Editing a minibinder against Tubby C 2

The target is Tubby C 2 from Corynebacterium, and the sequence used here may be a single domain of it.

Target sequence: MTTVWWRGAALEGTDAAVATVEGATITADGHRITMVSTSPASLRGVDERGQRYLLRKTSLTVARYAAECGGRPYTVRRTRGRCRDIIDARGITVATTNGHLNGELEVTVQGDCASEALVGDLLFITWALTYVDTPTRRLRY

Starting minibinder, 65 residues: RFYYKVELISSYLDEDDYEYYYFYVRAEKNGDYKYFYAYYSADANEPTDEEFKRYIEEKIEKYFQ

Here is the predicted structure of the unmutated complex.
Amino acid sequence: MTTVWWRGAALEGTDAAVATVEGATITADGHRITMVSTSPASLRGVDERGQRYLLRKTSLTVARYAAECGGRPYTVRRTRGRCRDIIDARGITVATTNGHLNGELEVTVQGDCASEALVGDLLFITWALTYVDTPTRRLRY
Amino acid sequence: RFYYKVELISSYLDEDDYEYYYFYVRAEKNGDYKYFYAYYSADANEPTDEEFKRYIEEKIEKYFQ
Repeated sequence: MTTVWWRGAALEGTDAAVATVEGATITADGHRITMVSTSPASLRGVDERGQRYLLRKTSLTVARYAAECGGRPYTVRRTRGRCRDIIDARGITVATTNGHLNGELEVTVQGDCASEALVGDLLFITWALTYVDTPTRRLRY
Repeated sequence: RFYYKVELISSYLDEDDYEYYYFYVRAEKNGDYKYFYAYYSADANEPTDEEFKRYIEEKIEKYFQ
């Protein structure tokens, strides 16, 4: 189990950033995903190979989302407050998130990221969740 | 019977995990259309879509009366 943090536009591990965002593009080793929508109803991205990433609201509130990343489905649901489980097609929680009042998003990966696809999927999903579960990117009025 | 859509305009989650929503509602009944903004708030730790849906549907019924 590994914890990393979205701080501003960097996903920070223990010693170094493991991803950064410039403009609308998430960049990590082996991954380049561009956000094409950041609406809280439907957050979307596309990678350099044309693979599509979607985080779509499935509740009237922001309590439940479904993700589809290159055909791989996830359930992304609130457990409490700004906390969520990211659940894969097998029903296994692969990561959890905790949004903080300071604008950071804490990401806890629930085991080894066994594939490059899962790494890319989690990069997209957790960055997209900064638009929902952090005060710096969430809609306000 | 009426049909409606709800568009989330914005939301805010306060430090006590109470959540505030601002919605735009479009409703249609027998060829008549009503459009209005609505606010909703609930405890983020126990949200239920059914309670929110009931709230919105009751407001729509009032607009058509």

The target site combines nonpolar residues (P40, L60, V62) with basic ones (K57, R78, R82), and the starting binder also reaches the target's tail, R138 to Y141. The binder meets this surface with its strands, a loop and a helix. All structures and binding outcomes here are computer predictions, not measurements. Each step edits the parent, meaning the best binder so far, and its edits are dropped unless it becomes the new parent.

1. The edit is S11Y, in strand 1, where serine hydrogen-bonds to target R138 and pairs with the backbone of L139. On this prediction, S11Y would make binding much stronger, and it becomes the parent. The pose shifts, with Y11 resting against target P40, V62 and V132 and hydrogen-bonding to R78. The ring probably fills a nonpolar patch that serine is too small to cover.

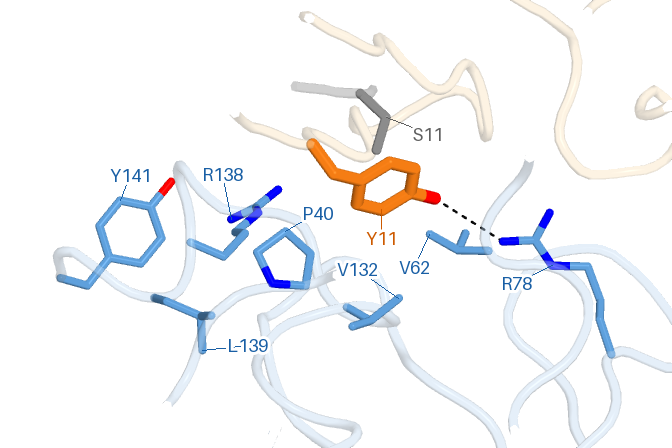
S11Y, with the old side chain gray, the new one orange, and target residues including P40, V62, R78 and V132 blue. These views use one predicted model apiece and draw its polar contacts as dashes; the text follows the consensus of the predictions, so the two can differ.

2. L13F changes a strand 1 leucine that lies against target R82 and D133. In the model, this edit weakens the interaction. F13 extends to target T134 and P135, but the backbone of binder D14 loses its hydrogen bond to target R82. The rigid ring may fit poorly despite touching more surface.

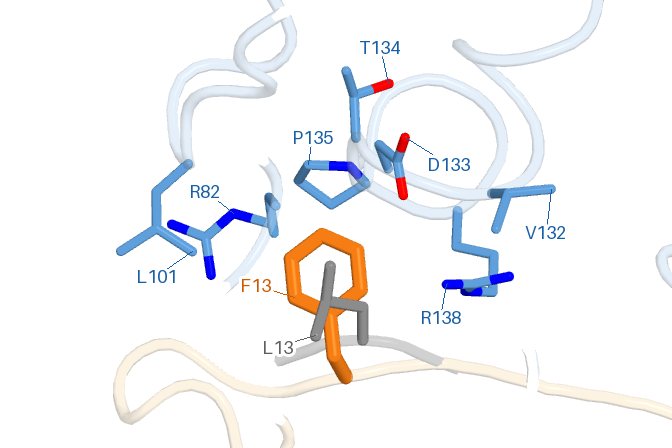
L13F beside target R82, D133, T134 and P135.

3. T48N alters a helix residue that only grazes target T61. Compared with the parent, it produces looser predicted binding. N48 is just as peripheral, but binder D49 loses its hydrogen bond to the target L60 backbone, so the cost may come from disturbing this neighbour.

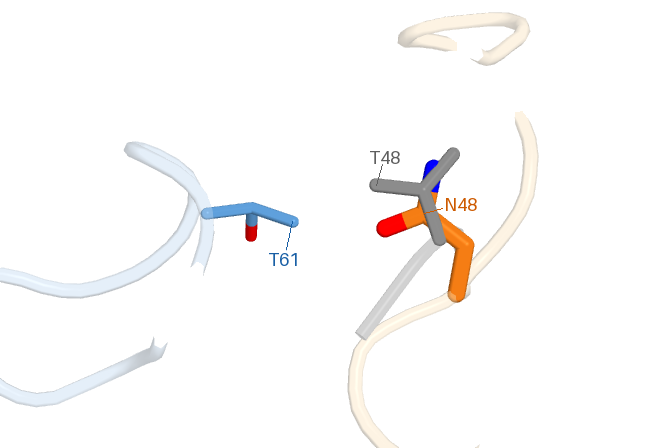
T48N near target T61.

4. L8K and E19Y come together. L8, in strand 1, contacts target P40 and K57, while E19, in strand 2, forms a salt bridge with target R78. If both edits are made, the binder is expected to bind far worse. No reliable pose emerges. Placing lysine near target K57 and removing the salt bridge are both plausible causes.

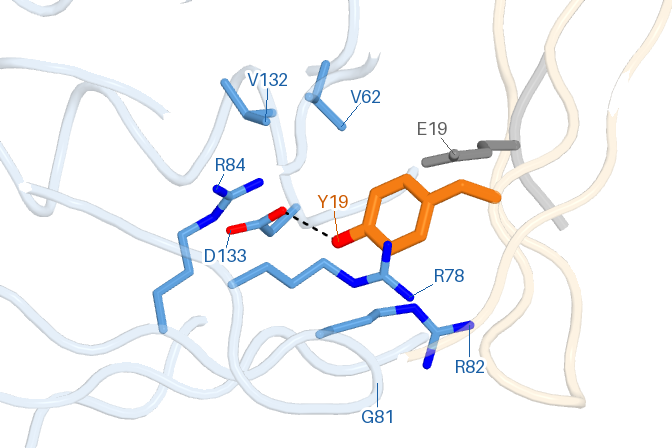
E19Y with target V62, R78 and R82.

5. Y11S and D14N both fall in strand 1. Y11 contacts target P40, V62, V132 and R78, and the D14 backbone hydrogen-bonds to target R82. With these edits, the binder is predicted to rank far below the parent. Its placement becomes uncertain. Step 1 suggests that losing the tyrosine is enough, though D14N may contribute.

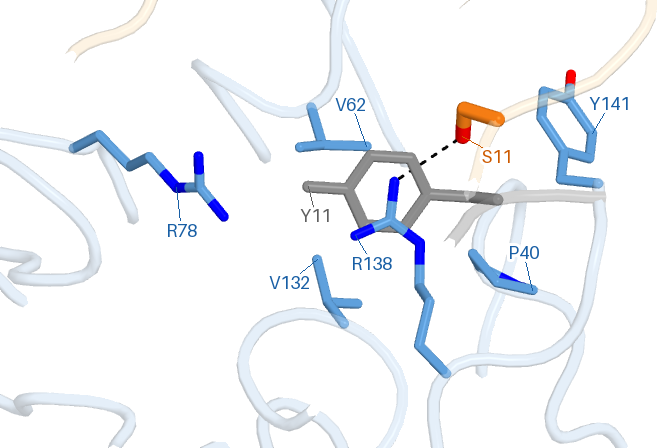
Y11S among target P40, V62, R78 and V132.

6. E15N and A44F are loop edits. E15 brushes target R82 and L101, and the A44 backbone hydrogen-bonds to target R78. When they are introduced, the modelled complex is weaker. N15 skims target L101, P135 and T136, while F44 finds no lasting contact. The lost backbone bond may matter, but neither edit is tested alone.

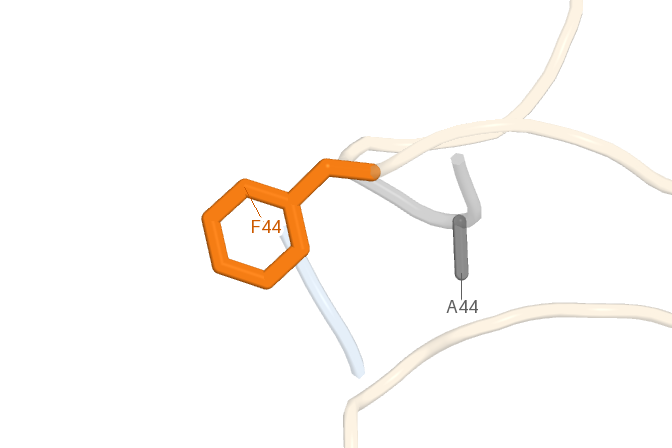
A44F, with the old binder laid onto the new pose and no target residue close enough to draw.

7. E19D shortens the acid paired with target R78, and Y37R replaces a strand 3 residue with no stable target contact. On this prediction, the pair would make binding far weaker. D19 keeps the salt bridge and R37 remains unengaged, yet the pose shifts: binder L8 leaves target P40 and K57, and binder Y11 also leaves P40. The contacts do not reveal which edit causes the shift.

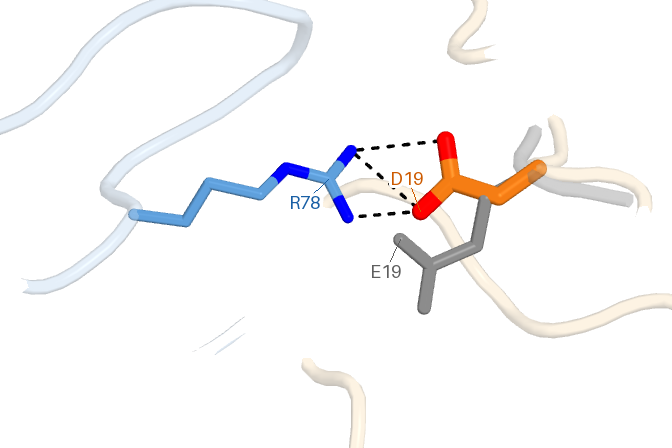
E19D and target R78, with the old binder laid onto the new pose.

8. Y11M replaces the tyrosine that covers target P40, V62 and V132 and hydrogen-bonds to R78. The thing to know is that it greatly weakens the predicted interaction. M11 touches the same nonpolar residues but makes no hydrogen bond. Hydrophobic contact alone seems insufficient, pointing to the hydroxyl, the flat ring or both.

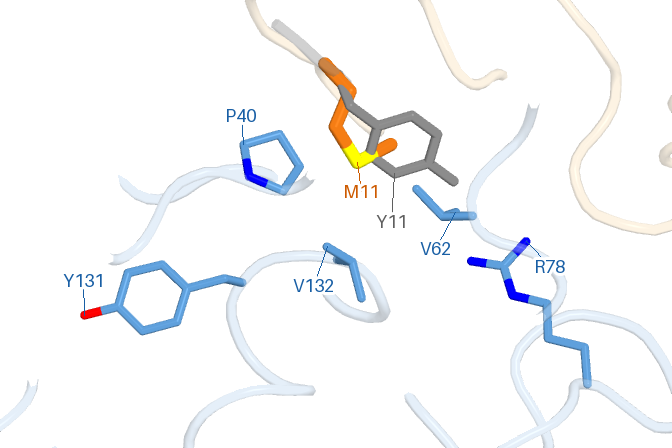
Y11M among target P40, V62, R78 and V132.

9. D17W and Y21Q change strand 2. D17 forms a salt bridge with target R82, while Y21 touches target T61 and hydrogen-bonds to the V62 backbone. Compared with the parent, they produce roughly equivalent predicted binding, and the parent stays. The binder adopts a different pose, with W17 on target P135 and Q21 on target V62. The new contacts may offset those given up.

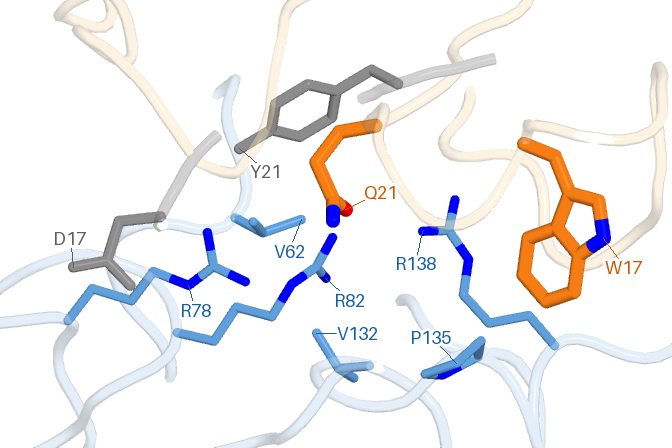
Y21Q and D17W with target V62, R82 and P135, the old binder laid onto the new pose.

10. Y11R and E19K replace two partners of target R78, the hydrogen-bonding tyrosine and the salt-bridging glutamate. If they are made, the binder is expected to bind much worse. The model cannot place it with confidence. Added positive charges probably repel R78, and the tyrosine's packing is lost too.

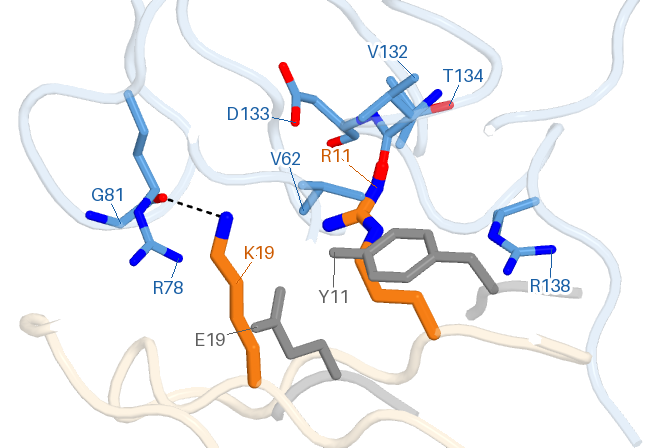
Y11R and E19K with target V62, R78 and V132.

11. E15T changes the loop residue lightly touching target R82 and L101, and Y21W changes the tyrosine at target T61 and V62. With both, the binder is predicted to rank below the parent. T15 meets target P135, and W21 keeps the T61 contact but lacks the bond to the V62 backbone. That missing bond may be the cost, although binder D14 also loses its bond to target R82.

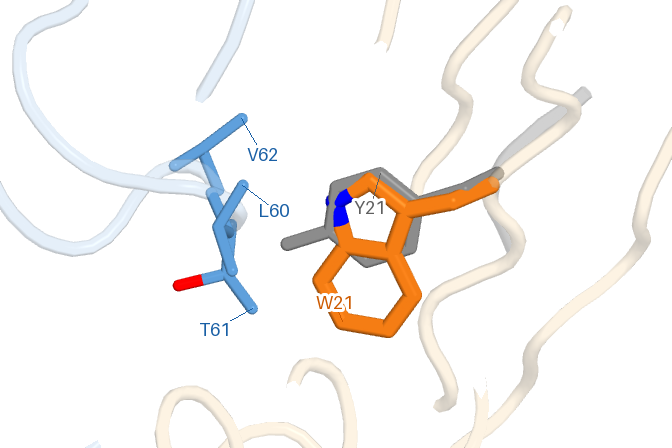
Y21W beside target L60, T61 and V62.

12. E19M and D49M replace two acids. E19 pairs with target R78, while D49, in the helix, rests on target L60 and hydrogen-bonds to the L60 and T61 backbone and the T61 side chain. When both are introduced, the computed complex is far weaker. No dependable pose is found. Methionine can reproduce neither set of polar interactions, which likely explains the loss.

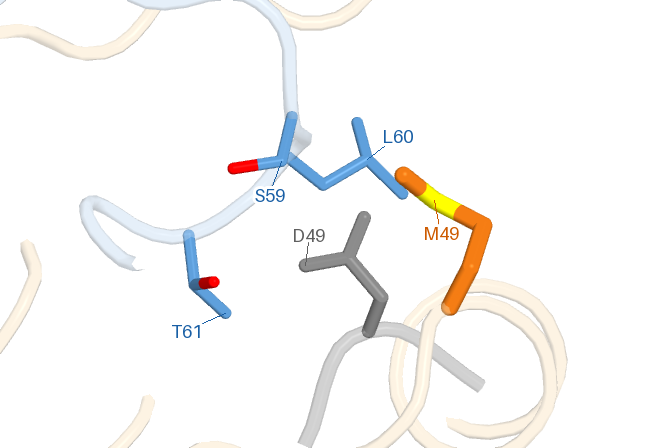
D49M with target S59, L60 and T61, the variant laid onto the parent's pose.

13. D49S alone changes the aspartate bonded to target L60 and T61. On this prediction, it would make binding weaker. S49 hardly reaches T61, and binder F52 loses contact with that residue too. Serine appears too short to replace the carboxylate's hold on this target loop.

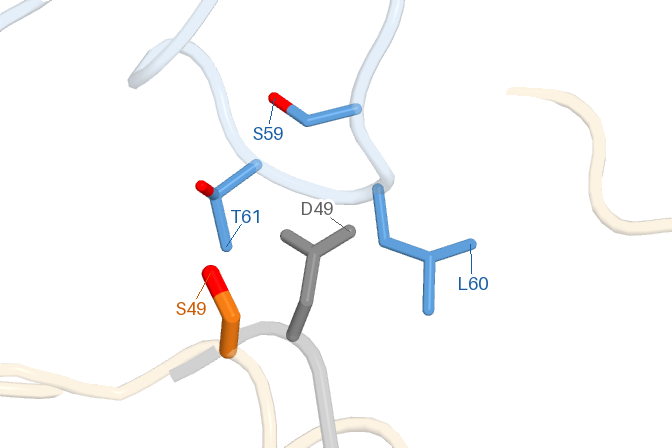
D49S beside target S59, L60 and T61.

14. L13N puts an amide in place of the leucine against target R82 and D133. In the model, it weakens the interaction. Yet N13 hydrogen-bonds to target R82, the V132 and T134 backbone, and, through its own backbone, T136. These contacts do not explain the result, though stripping water from the amide may cost more than its bonds return.

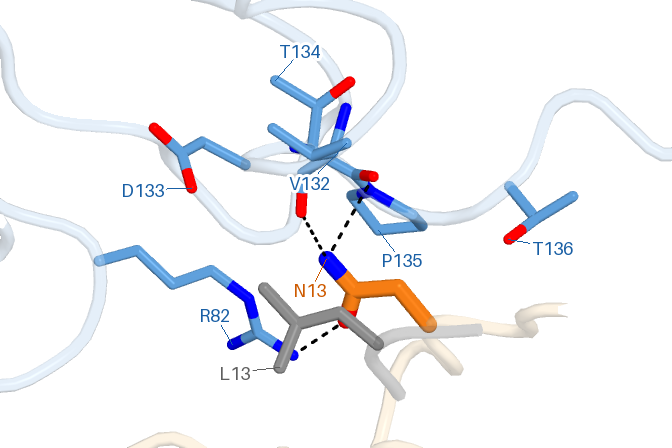
L13N with target R82, V132, T134 and T136.

15. L13M changes the same leucine at target R82 and D133, and D17G removes the side chain salt-bridged to R82. Compared with the parent, they produce tighter predicted binding, and this design becomes the parent. M13 lies along target R82, D133, T134 and P135, and its backbone hydrogen-bonds to T136. G17 makes little contact, while binder Y11 gains a bond to the target V132 backbone. A flexible nonpolar chain may suit this loop, but F13 and N13 made some of the same contacts without benefit, so glycine may share the credit.

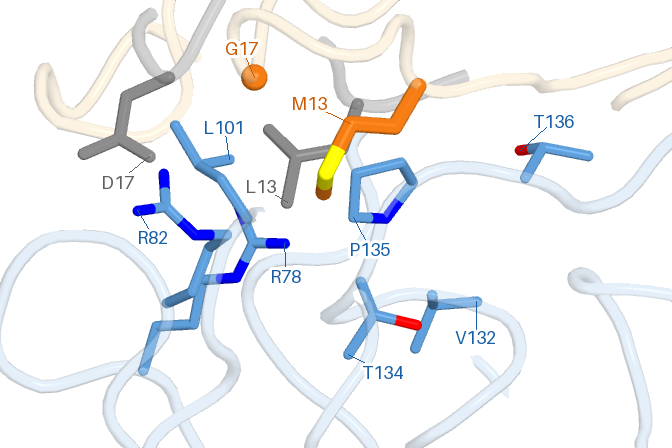
L13M and D17G with target R82, L101, T134, P135 and T136.

16. M13E puts a charge where methionine contacts target R82 and D133 to T136. If it is made, the binder is expected to bind far worse. E13 forms a salt bridge with R82 but gives up the other contacts. The pose shifts, and binder Y11 loses target P40 and its bond to V132. Repulsion from target D133 may push the glutamate off this stretch.

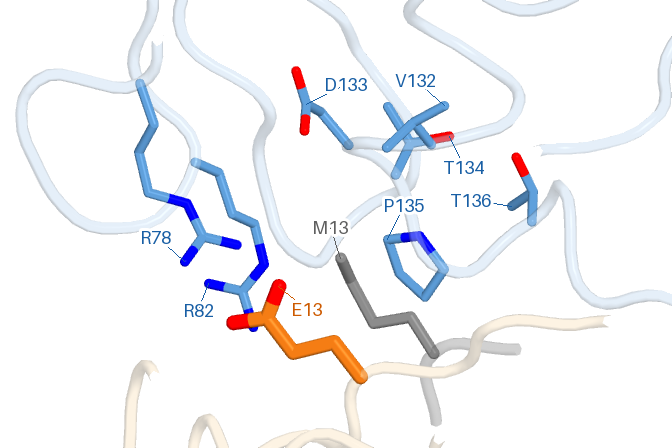
M13E with target R82, D133, P135 and T136.

17. E19D shortens the partner of target R78, and F52A trims a helix residue lying on target L60. With these edits, the binder is predicted to rank above the parent, and both are kept. D19 retains the salt bridge and A52 still touches L60, so the contacts leave the gain unexplained. E19D also appears in step 7, with another parent and companion edit, so its own effect remains unknown.

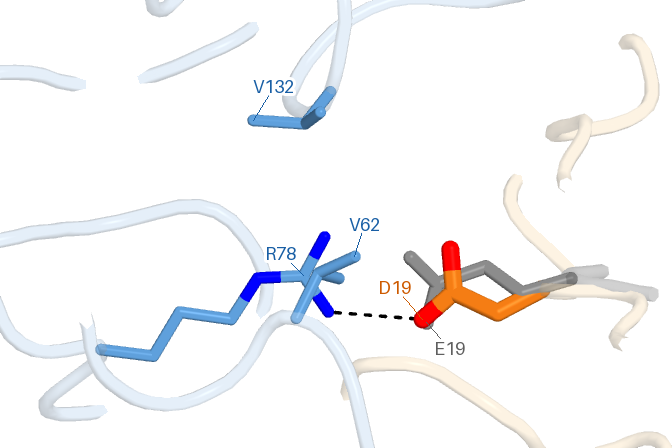
E19D with target V62, R78 and V132.

The best design carries S11Y, L13M, D17G, E19D and F52A. Its interface is modelled with confidence, and it is predicted to bind far better than the starting design.

Final sequence: RFYYKVELISYYMDEDGYDYYYFYVRAEKNGDYKYFYAYYSADANEPTDEEAKRYIEEKIEKYFQ

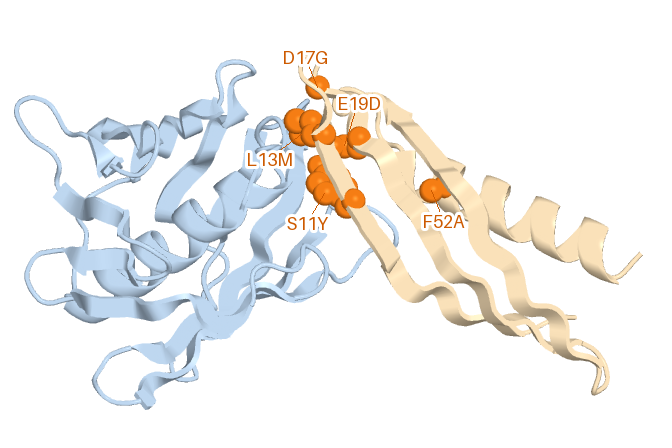
The whole final complex, with the target pale blue, the binder pale orange and side chains that differ from the start as orange spheres.

The predictions favor, most clearly, tyrosine at binder position 11, covering target P40, V62 and V132 while offering a hydrogen bond. They also favor an acid at 19 facing target R78, aspartate at 49 holding target L60 and T61, and methionine at 13 along target D133 to T136, tested only together with glycine at 17. Tyrosine at 21 suits the target V62 backbone in this pose, and alanine at 52 suffices against target L60, which binder V6 and F23 also cover.

The predictions disfavor serine or methionine at 11, phenylalanine, asparagine or glutamate at 13, asparagine at 48 and serine at 49. Every pair of edits that removes the acid at 19 is predicted to bind far worse, including those that bring positive charge toward target K57 or R78. Extra contacts alone do not ensure better predicted binding.